The target is a BLUF domain-containing protein, and the binder is a nanobody, numbered sequentially along its chain.

Target sequence: MPHTLCYVSSAKSSLTDLDIDHLFRVNKRNNTKYGISGILVYNYGNFLQILEGDKQTIYFLFEKISQDSRHNNIIKLIDASTDEHIFEGYDSGFVIVENSKKLNQLKKYLDWVKEAELNTVDKIINIVENFIVKK

Starting nanobody: EVQLVESGGGLVQPGGSLRLSCAASGFTFSDYIMSWVRQAPGKGLEWVSYIFRDSGLKNYADSVKGRFTISRDNSKNTLYLQMNSLRAEDTASYYCARLILGEVRFDVWGQGTLVTVSS

In silico complex, binder last:
């Protein structure tokens, strides 16, 4: 059953750049392995993650994410069945967005997808825009 | 000055309903994501719900989903929480808060309004 889960959270302040890089690699590897598309955005010490795929697989992953002590203040923004996967065609299907160049590429991709006028796309665009500009 | 003022709390029997209001002033209410957060006596804060500027995106904690409805009227600078099928576990002080999503933080809070669900 197609499903989308989106959350924000705060990285633990004690994490080093190396810790964060390791987290990125493991997160991308696991999501790719389990057929999950989406993004993980890291900006100003905070995470935004979007997971698209099978509902049971997403809930399994989110349970592990929720128990991970490397972040806190988790707020689930979307948890719904969806007909569409926005990020399957974006790069390798799951993308880490951790610098301004990748943020600009994400913005361009979302603008392109927005022209398809899909309701789920509008929700994701609103979340990403508010997260990036700290709104 | 930026203010959030909650009202509508009170004593209600289990299964009853209440509607909370939050009046905002001192900022452009329509530009912000708003949230309800509650604190049961002797407990920590529990996030209840959020709503985006245009009401197009909202969600709820699992403990209240299907029973509570968040809404807003940007022309009146007012946030609402409709609480139905109230349970003793919903007894708490309810706070209106402004959510800054990119900082994962509530930067402005109201004083709270007390909801007591009791026979």

All structures and effects described here come from a prediction model and may not reflect real binding.

The first mutant changes Y to F at position 50 in CDR2, and L to I at position 101 and E to T at position 103 in CDR3. It is predicted to bind far less avidly than the starting design, which remains the template. In the template, Y50 hydrogen bonds to the backbone of target L77, and E103 rests against target K134. L101 lies between target strand residues V8 and L77 and helix residues I127 and N130. Isoleucine branches closer to the backbone and may fit that space poorly, but the model cannot place this mutant reliably, and no single substitution can be blamed.

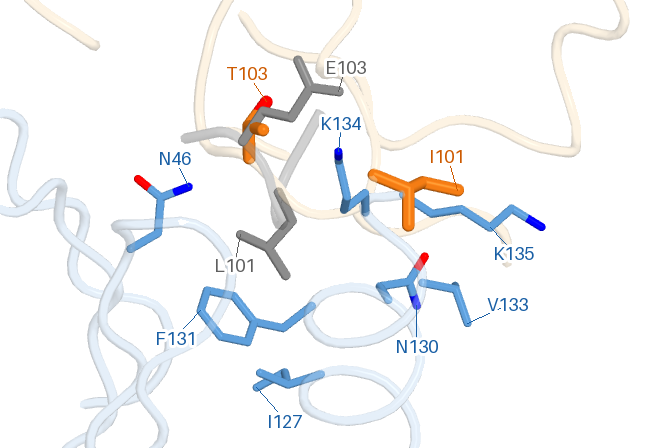
L to I at position 101 and E to T at position 103, laid onto the template's pose near target I127, N130 and K134, with old side chains gray, new ones orange and target residues blue. Here and below, any dashes link polar atoms that lie close in one sampled model; the description keeps to bonds found in a majority of the models.

The next mutant changes G to D at position 56 in CDR2 and L to F at position 99 in CDR3. In this binder, the pair is predicted to boost binding, and the mutant becomes the template. L99 only grazes target I75, whereas F99 sits firmly against it, plausibly because the ring covers more of this hydrophobic strand residue. D56, like the glycine, just brushes target K123. Nearby, binder W47 also reaches I75, and binder L101 trades target L77 for F131, although some smaller contacts elsewhere fade.

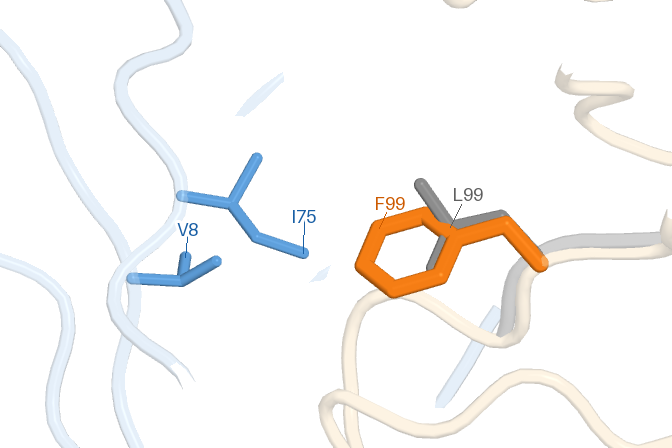
L to F at position 99, with target V8 and I75.

Another mutant carries D to E at position 31 in CDR1, L to F at position 57 in CDR2, and L to Y at position 101. Per the model, these probably lower affinity sharply, so the template is kept. No dependable complex emerges. Template D31 is peripheral, but L57 lies on target K123 and I127, and L101 nestles among target V8, I127, N130 and F131. Aromatic rings may be too bulky for one or both leucine sites.

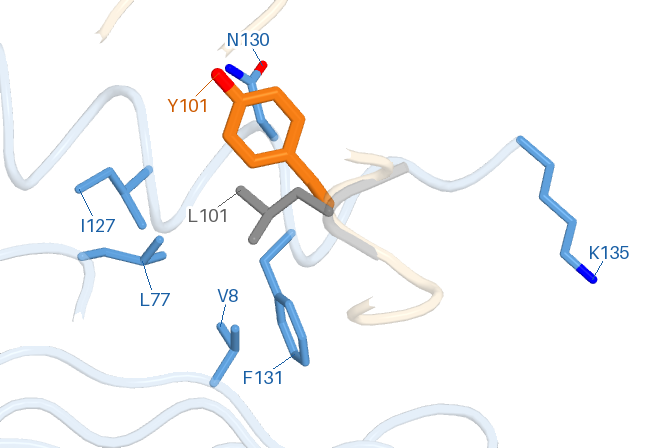
L to Y at position 101, with target V8, L77, I127, N130 and F131.

Next come I to V at position 33 in CDR1, D to N at position 54 in CDR2, and D back to G at position 56. The sequence containing them is expected to bind much more loosely and is set aside. Its placement is uncertain, and the template's contacts do not explain why: I33 only skims target N130 and K135, while D54 and D56 skim target N126 and K123.

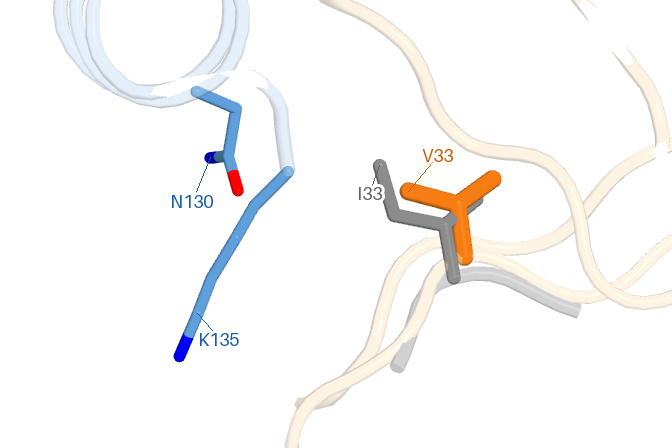
I to V at position 33, with target N130 and K135.

Within CDR3, a mutant combines F to D at position 99, L to I at position 101 and G to F at position 102. It is computed to bind far less avidly than the template, which stays. The model finds no convincing arrangement. Aspartate puts a charge where F99 covers target I75, isoleucine reshapes the side chain at 101, and a large ring replaces G102, whose backbone hydrogen bonds to target N46. Any of these could disturb the loop's fit.

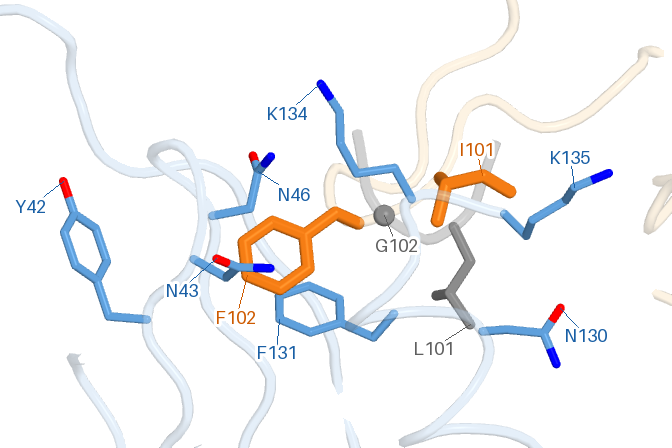
L to I at position 101 and G to F at position 102, laid onto the template's pose near target N46, N130, F131 and K134.

In CDR2, a mutant pairs F to Q at position 52 with N to Y at position 59. These substitutions are predicted to reduce binding and are not kept. F52 lies against the target helix at N126 and I127, whereas Q52 meets the strand, touching target L77 and hydrogen bonding to the backbone of K76. Y59 loses the hydrogen bond from N59 to the L77 backbone and finds no lasting partner. The binder shifts, and its new polar contacts apparently do not repay those it gives up.

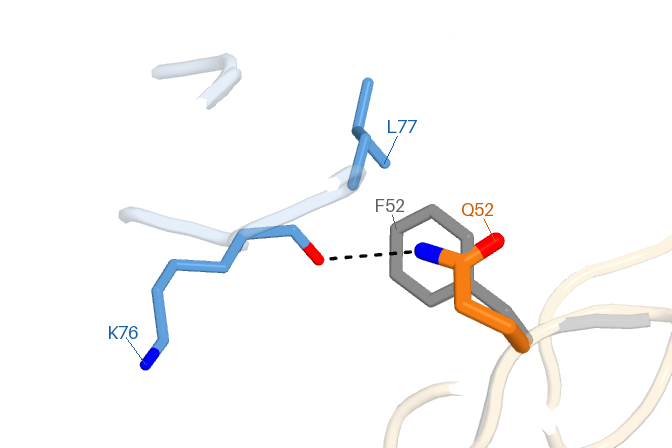
F to Q at position 52, with the old binder laid onto the new pose beside target K76 and L77.

The following mutant has L to Q at position 101, G to Q at position 102 and V to W at position 104. Per the model, affinity probably falls steeply, and the template is unchanged. Glutamine brings a polar amide into the largely hydrophobic site of L101 and adds bulk at 102. Tryptophan is much larger than V104, which fits against target V8, S9 and N46. Crowding and lost hydrophobic contact are plausible causes, though the mutant's structure is too uncertain to show either.

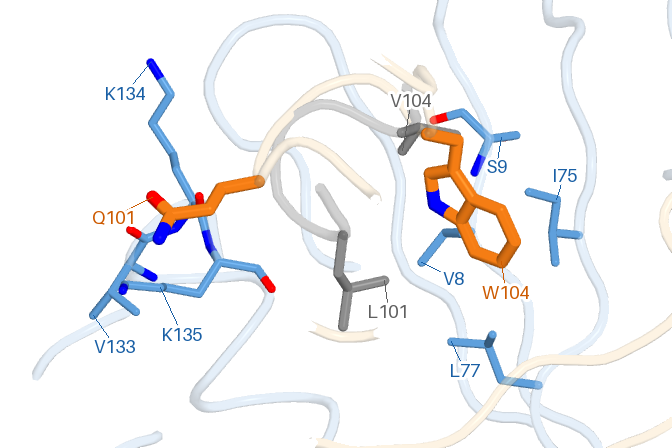
V to W at position 104 and L to Q at position 101, laid onto the template's pose near target V8, S9, I75 and L77.

Another CDR2 mutant changes R to M at position 53 and L to R at position 57. This sequence is expected to bind far more loosely and is dropped. The model cannot settle on a complex. Methionine cannot reproduce the hydrogen bond from R53 to target N130, while arginine at 57 brings a positive charge to target K123 and hydrophobic I127. Repulsion there is plausible, but the two effects are not separated.

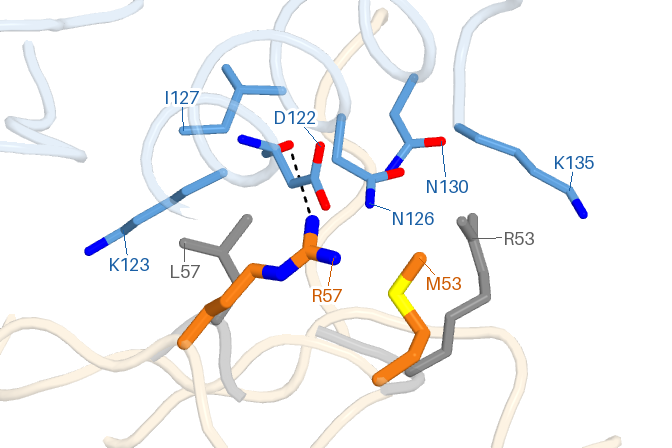
L to R at position 57 and R to M at position 53, with target K123, N126, I127 and N130.

With I to T at position 33 and N to E at position 59, the mutant is predicted to bind less avidly than the template, which is retained. T33 loses even the faint contacts of isoleucine. E59 gives up the hydrogen bond to the backbone of target L77 and only brushes target K76, L77 and D79. Unlike asparagine, glutamate cannot donate a side-chain hydrogen bond, and it may be repelled by D79. Binder W47 also leaves target I75, although binder L101 regains L77.

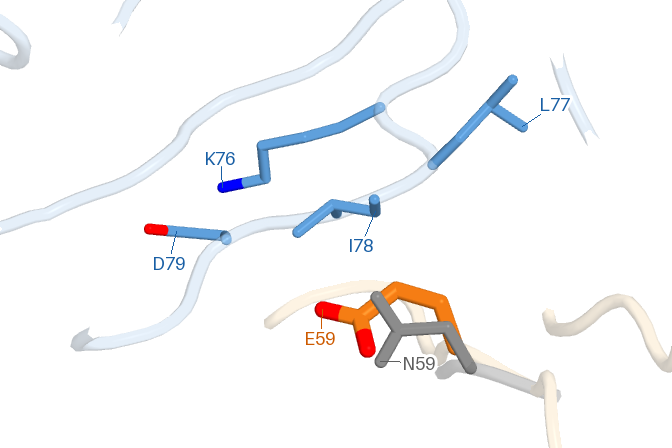
N to E at position 59, with target K76, L77, I78 and D79.

A further mutant joins D to E at position 31 with Y to K at position 50. In this binder, they are predicted to reduce binding severely, so neither is adopted. No reliable docking results. Position 31 makes only glancing contact with target K135, so the lysine is the likelier cause: it replaces a ring lying on target L77 with a positive charge near that hydrophobic residue and target K76.

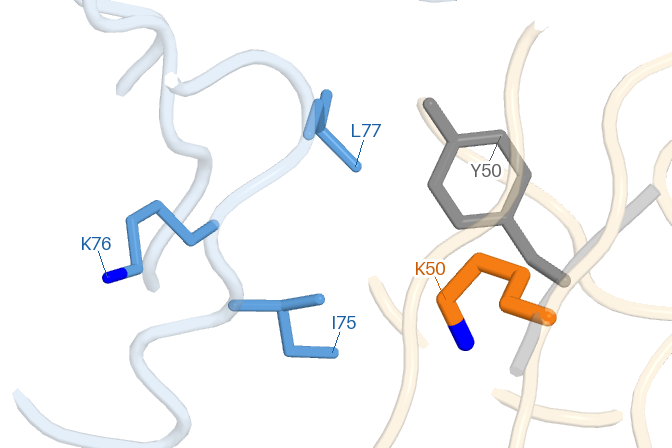
Y to K at position 50, with target I75, K76 and L77.

The next substitutions are Y to L at position 50 and G to S at position 102. Per the model, they probably boost affinity, and both enter the template. L50 keeps the contact with target L77 without tyrosine's hydrogen bond, so that bond appears dispensable. S102 preserves the backbone hydrogen bond to target N46 and adds contact with target F131, suggesting room for a small side chain. Meanwhile, binder N59 moves its hydrogen bond from the backbone of target L77 to that of K76.

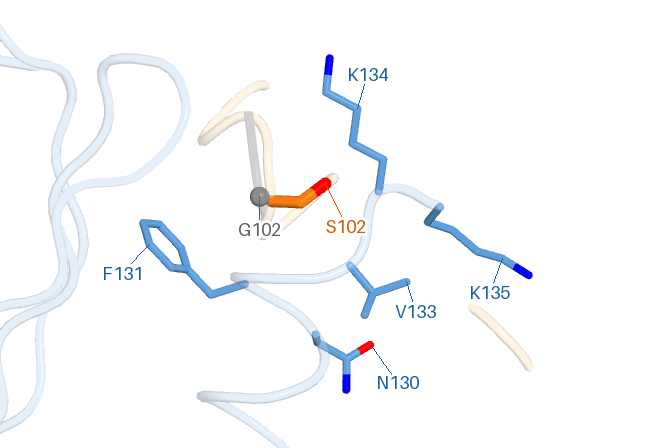
G to S at position 102, with target N130, F131 and K134.

Then L to V at position 57 is combined with K to I at position 58. The sequence containing them is expected to bind more tightly and becomes the template. L57 had come to rest on target I78 and I127, while the shorter V57 sits on the helix at K123 and I127. K58 has no persistent partner, and I58 just reaches target L77. A compact hydrophobic residue may suit the helix, and removing a positive charge may help near the target's lysines, but either substitution could account for the gain.

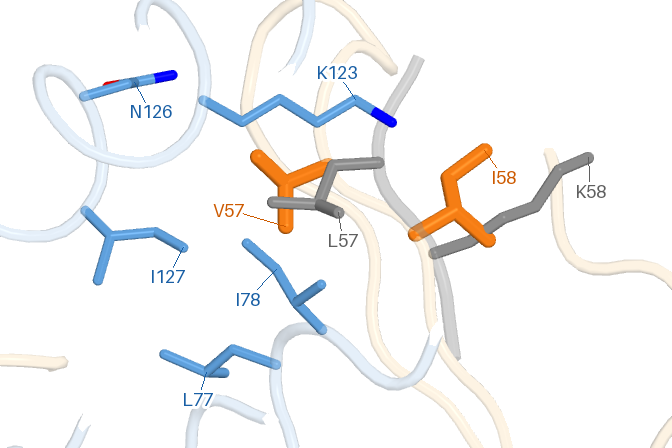
L to V at position 57 and K to I at position 58, with target L77, I78, K123 and I127.

A mutant with D to E at position 31 and S to G at position 55 in CDR2 is predicted to bind about as well as the template, which stays. Neither position holds a contact with the target before or after. This suggests that E31 is tolerated, and that its companions caused the earlier predicted losses.

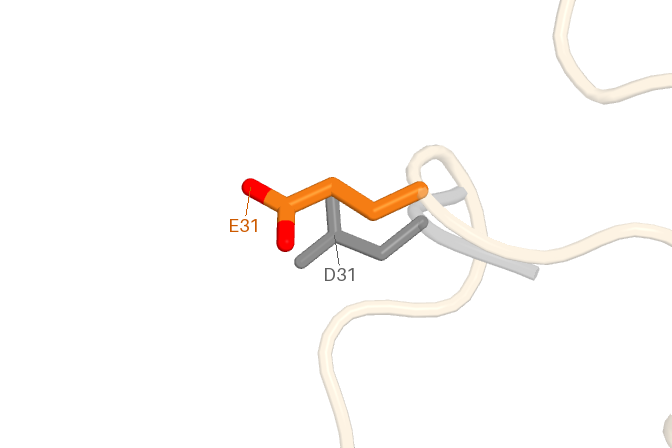
D to E at position 31, with no target residue close enough to be drawn.

Next, R to P at position 53 accompanies V to R at position 104. In this binder, the combination is predicted to weaken binding greatly and is discarded. The model offers no trustworthy complex. Proline removes the hydrogen bond from R53 to target N130, and arginine brings a long, charged side chain to the spot where V104 meets target V8, S9 and N46. As with tryptophan, that spot may lack room.

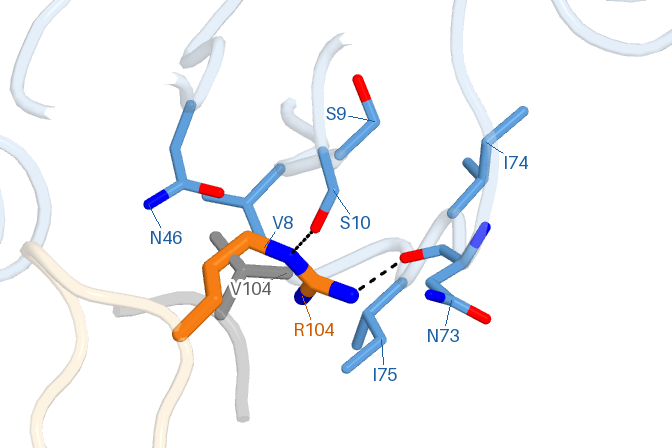
V to R at position 104, with target V8, S9, N46 and N73.

Another mutant has D to F at position 56 and V to I at position 104. Per the model, these probably lower affinity by a wide margin, and the template stands. In this template D56 hydrogen bonds to target N126, whereas F56 merely skims target D122 and N126. I104 touches the same residues as valine. A salt bridge between binder K65 and target D79 also disappears. The lost polar contacts offer the clearer explanation, though the larger isoleucine may contribute.

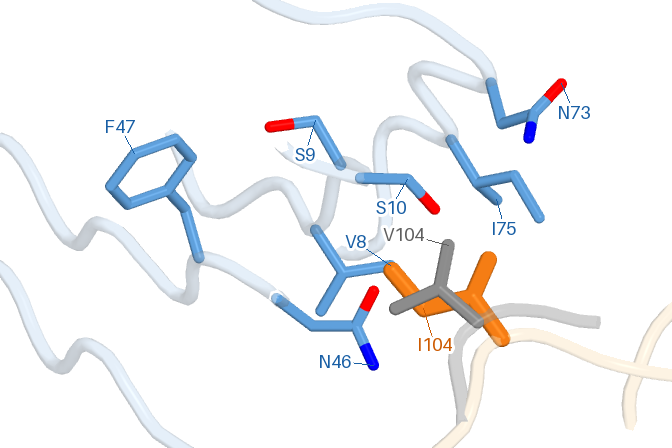
V to I at position 104, with target V8, S9 and N46.

The following mutant changes D to L at position 56, V to I at position 57 and F to W at position 99. It is expected to bind much more loosely and is not carried forward. L56 touches target K123 and N126 but cannot make aspartate's hydrogen bond, and I57 keeps valine's partners. W99 spreads from target I75 onto V8 and L77, while binder L101 loses L77, perhaps displaced by the larger ring. More hydrophobic bulk does not guarantee a better fit.

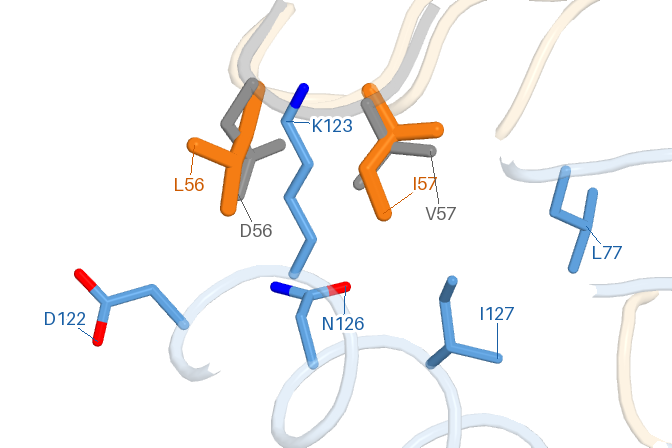
V to I at position 57 and D to L at position 56, with target K123, N126 and I127.

With F to I at position 52 and V to S at position 104, the mutant is computed to bind far less avidly, so the template remains. I52 keeps target I127 but loses N126, and the hydrogen bond from binder D56 to N126 goes too. S104 stays on target V8 and S9, exchanging contact with N46 for a hydrogen bond to the backbone of target N73. That bond apparently cannot offset the reduced nonpolar surface and other lost contacts, including a salt bridge from binder D62 to target K76.

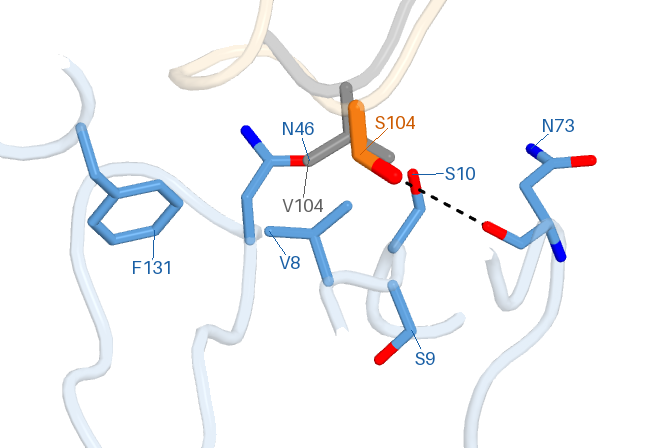
V to S at position 104, with target V8, S9, N46 and N73.

A mutant combining D to E at position 31, R to P at position 53 and F to Y at position 99 is predicted to boost binding and becomes the template. E31 now forms a hydrogen bond through its backbone to target K135, and Y99 keeps a ring on target I75. P53 gives up the hydrogen bond to target N130, which is evidently not essential and points to R104 as the earlier problem. Proline may stiffen CDR2, but the credit cannot be assigned to one substitution.

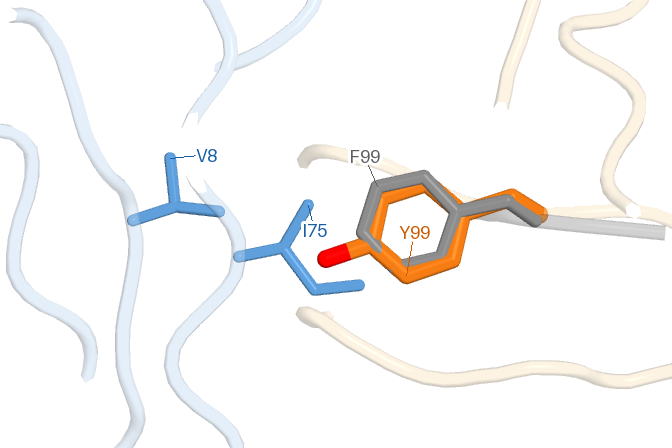
F to Y at position 99, with target V8 and I75.

This last template is the best design overall, with a confidently modelled interface and predicted binding far stronger than at the start. It carries the substitutions that give E31, L50, P53, D56, V57, I58, Y99 and S102.

Final nanobody: EVQLVESGGGLVQPGGSLRLSCAASGFTFSEYIMSWVRQAPGKGLEWVSLIFPDSDVINYADSVKGRFTISRDNSKNTLYLQMNSLRAEDTASYYCARYILSEVRFDVWGQGTLVTVSS

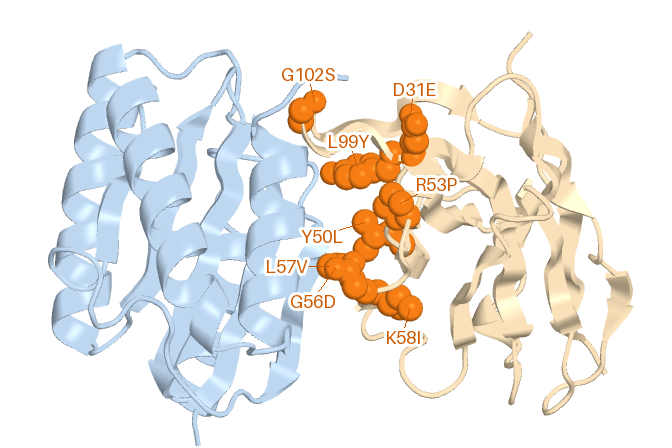
The whole final complex, with the target pale blue, the binder pale orange and the side chains that differ from the start as orange spheres.

The predictions favor a binder that fills the hydrophobic surface between the target's strands and its helix with closely sized side chains. In CDR3, they favor L101 among target V8, L77, I127 and F131, and V104 against target V8, S9 and N46. Every mutant replacing either fares much worse, though always with other substitutions present. Position 99 suits phenylalanine or tyrosine over target I75, and position 102 suits a small residue such as serine, with its backbone bonded to target N46.

In CDR2, the predictions favor leucine at 50 on target L77, with an aromatic F52 and a compact V57 on the helix around target I127. Polar partners help to frame this patch: D56 for target N126, and N59 for the backbone of the target strand at K76. Positions 31, 53 and 55 appear more forgiving. The changes to avoid, judging from these combined substitutions, are charges at 50, 57, 99 or 104, bulky side chains at 101, 102 or 104, tryptophan at 99, and the loss of the hydrogen bonds at 56 and 59.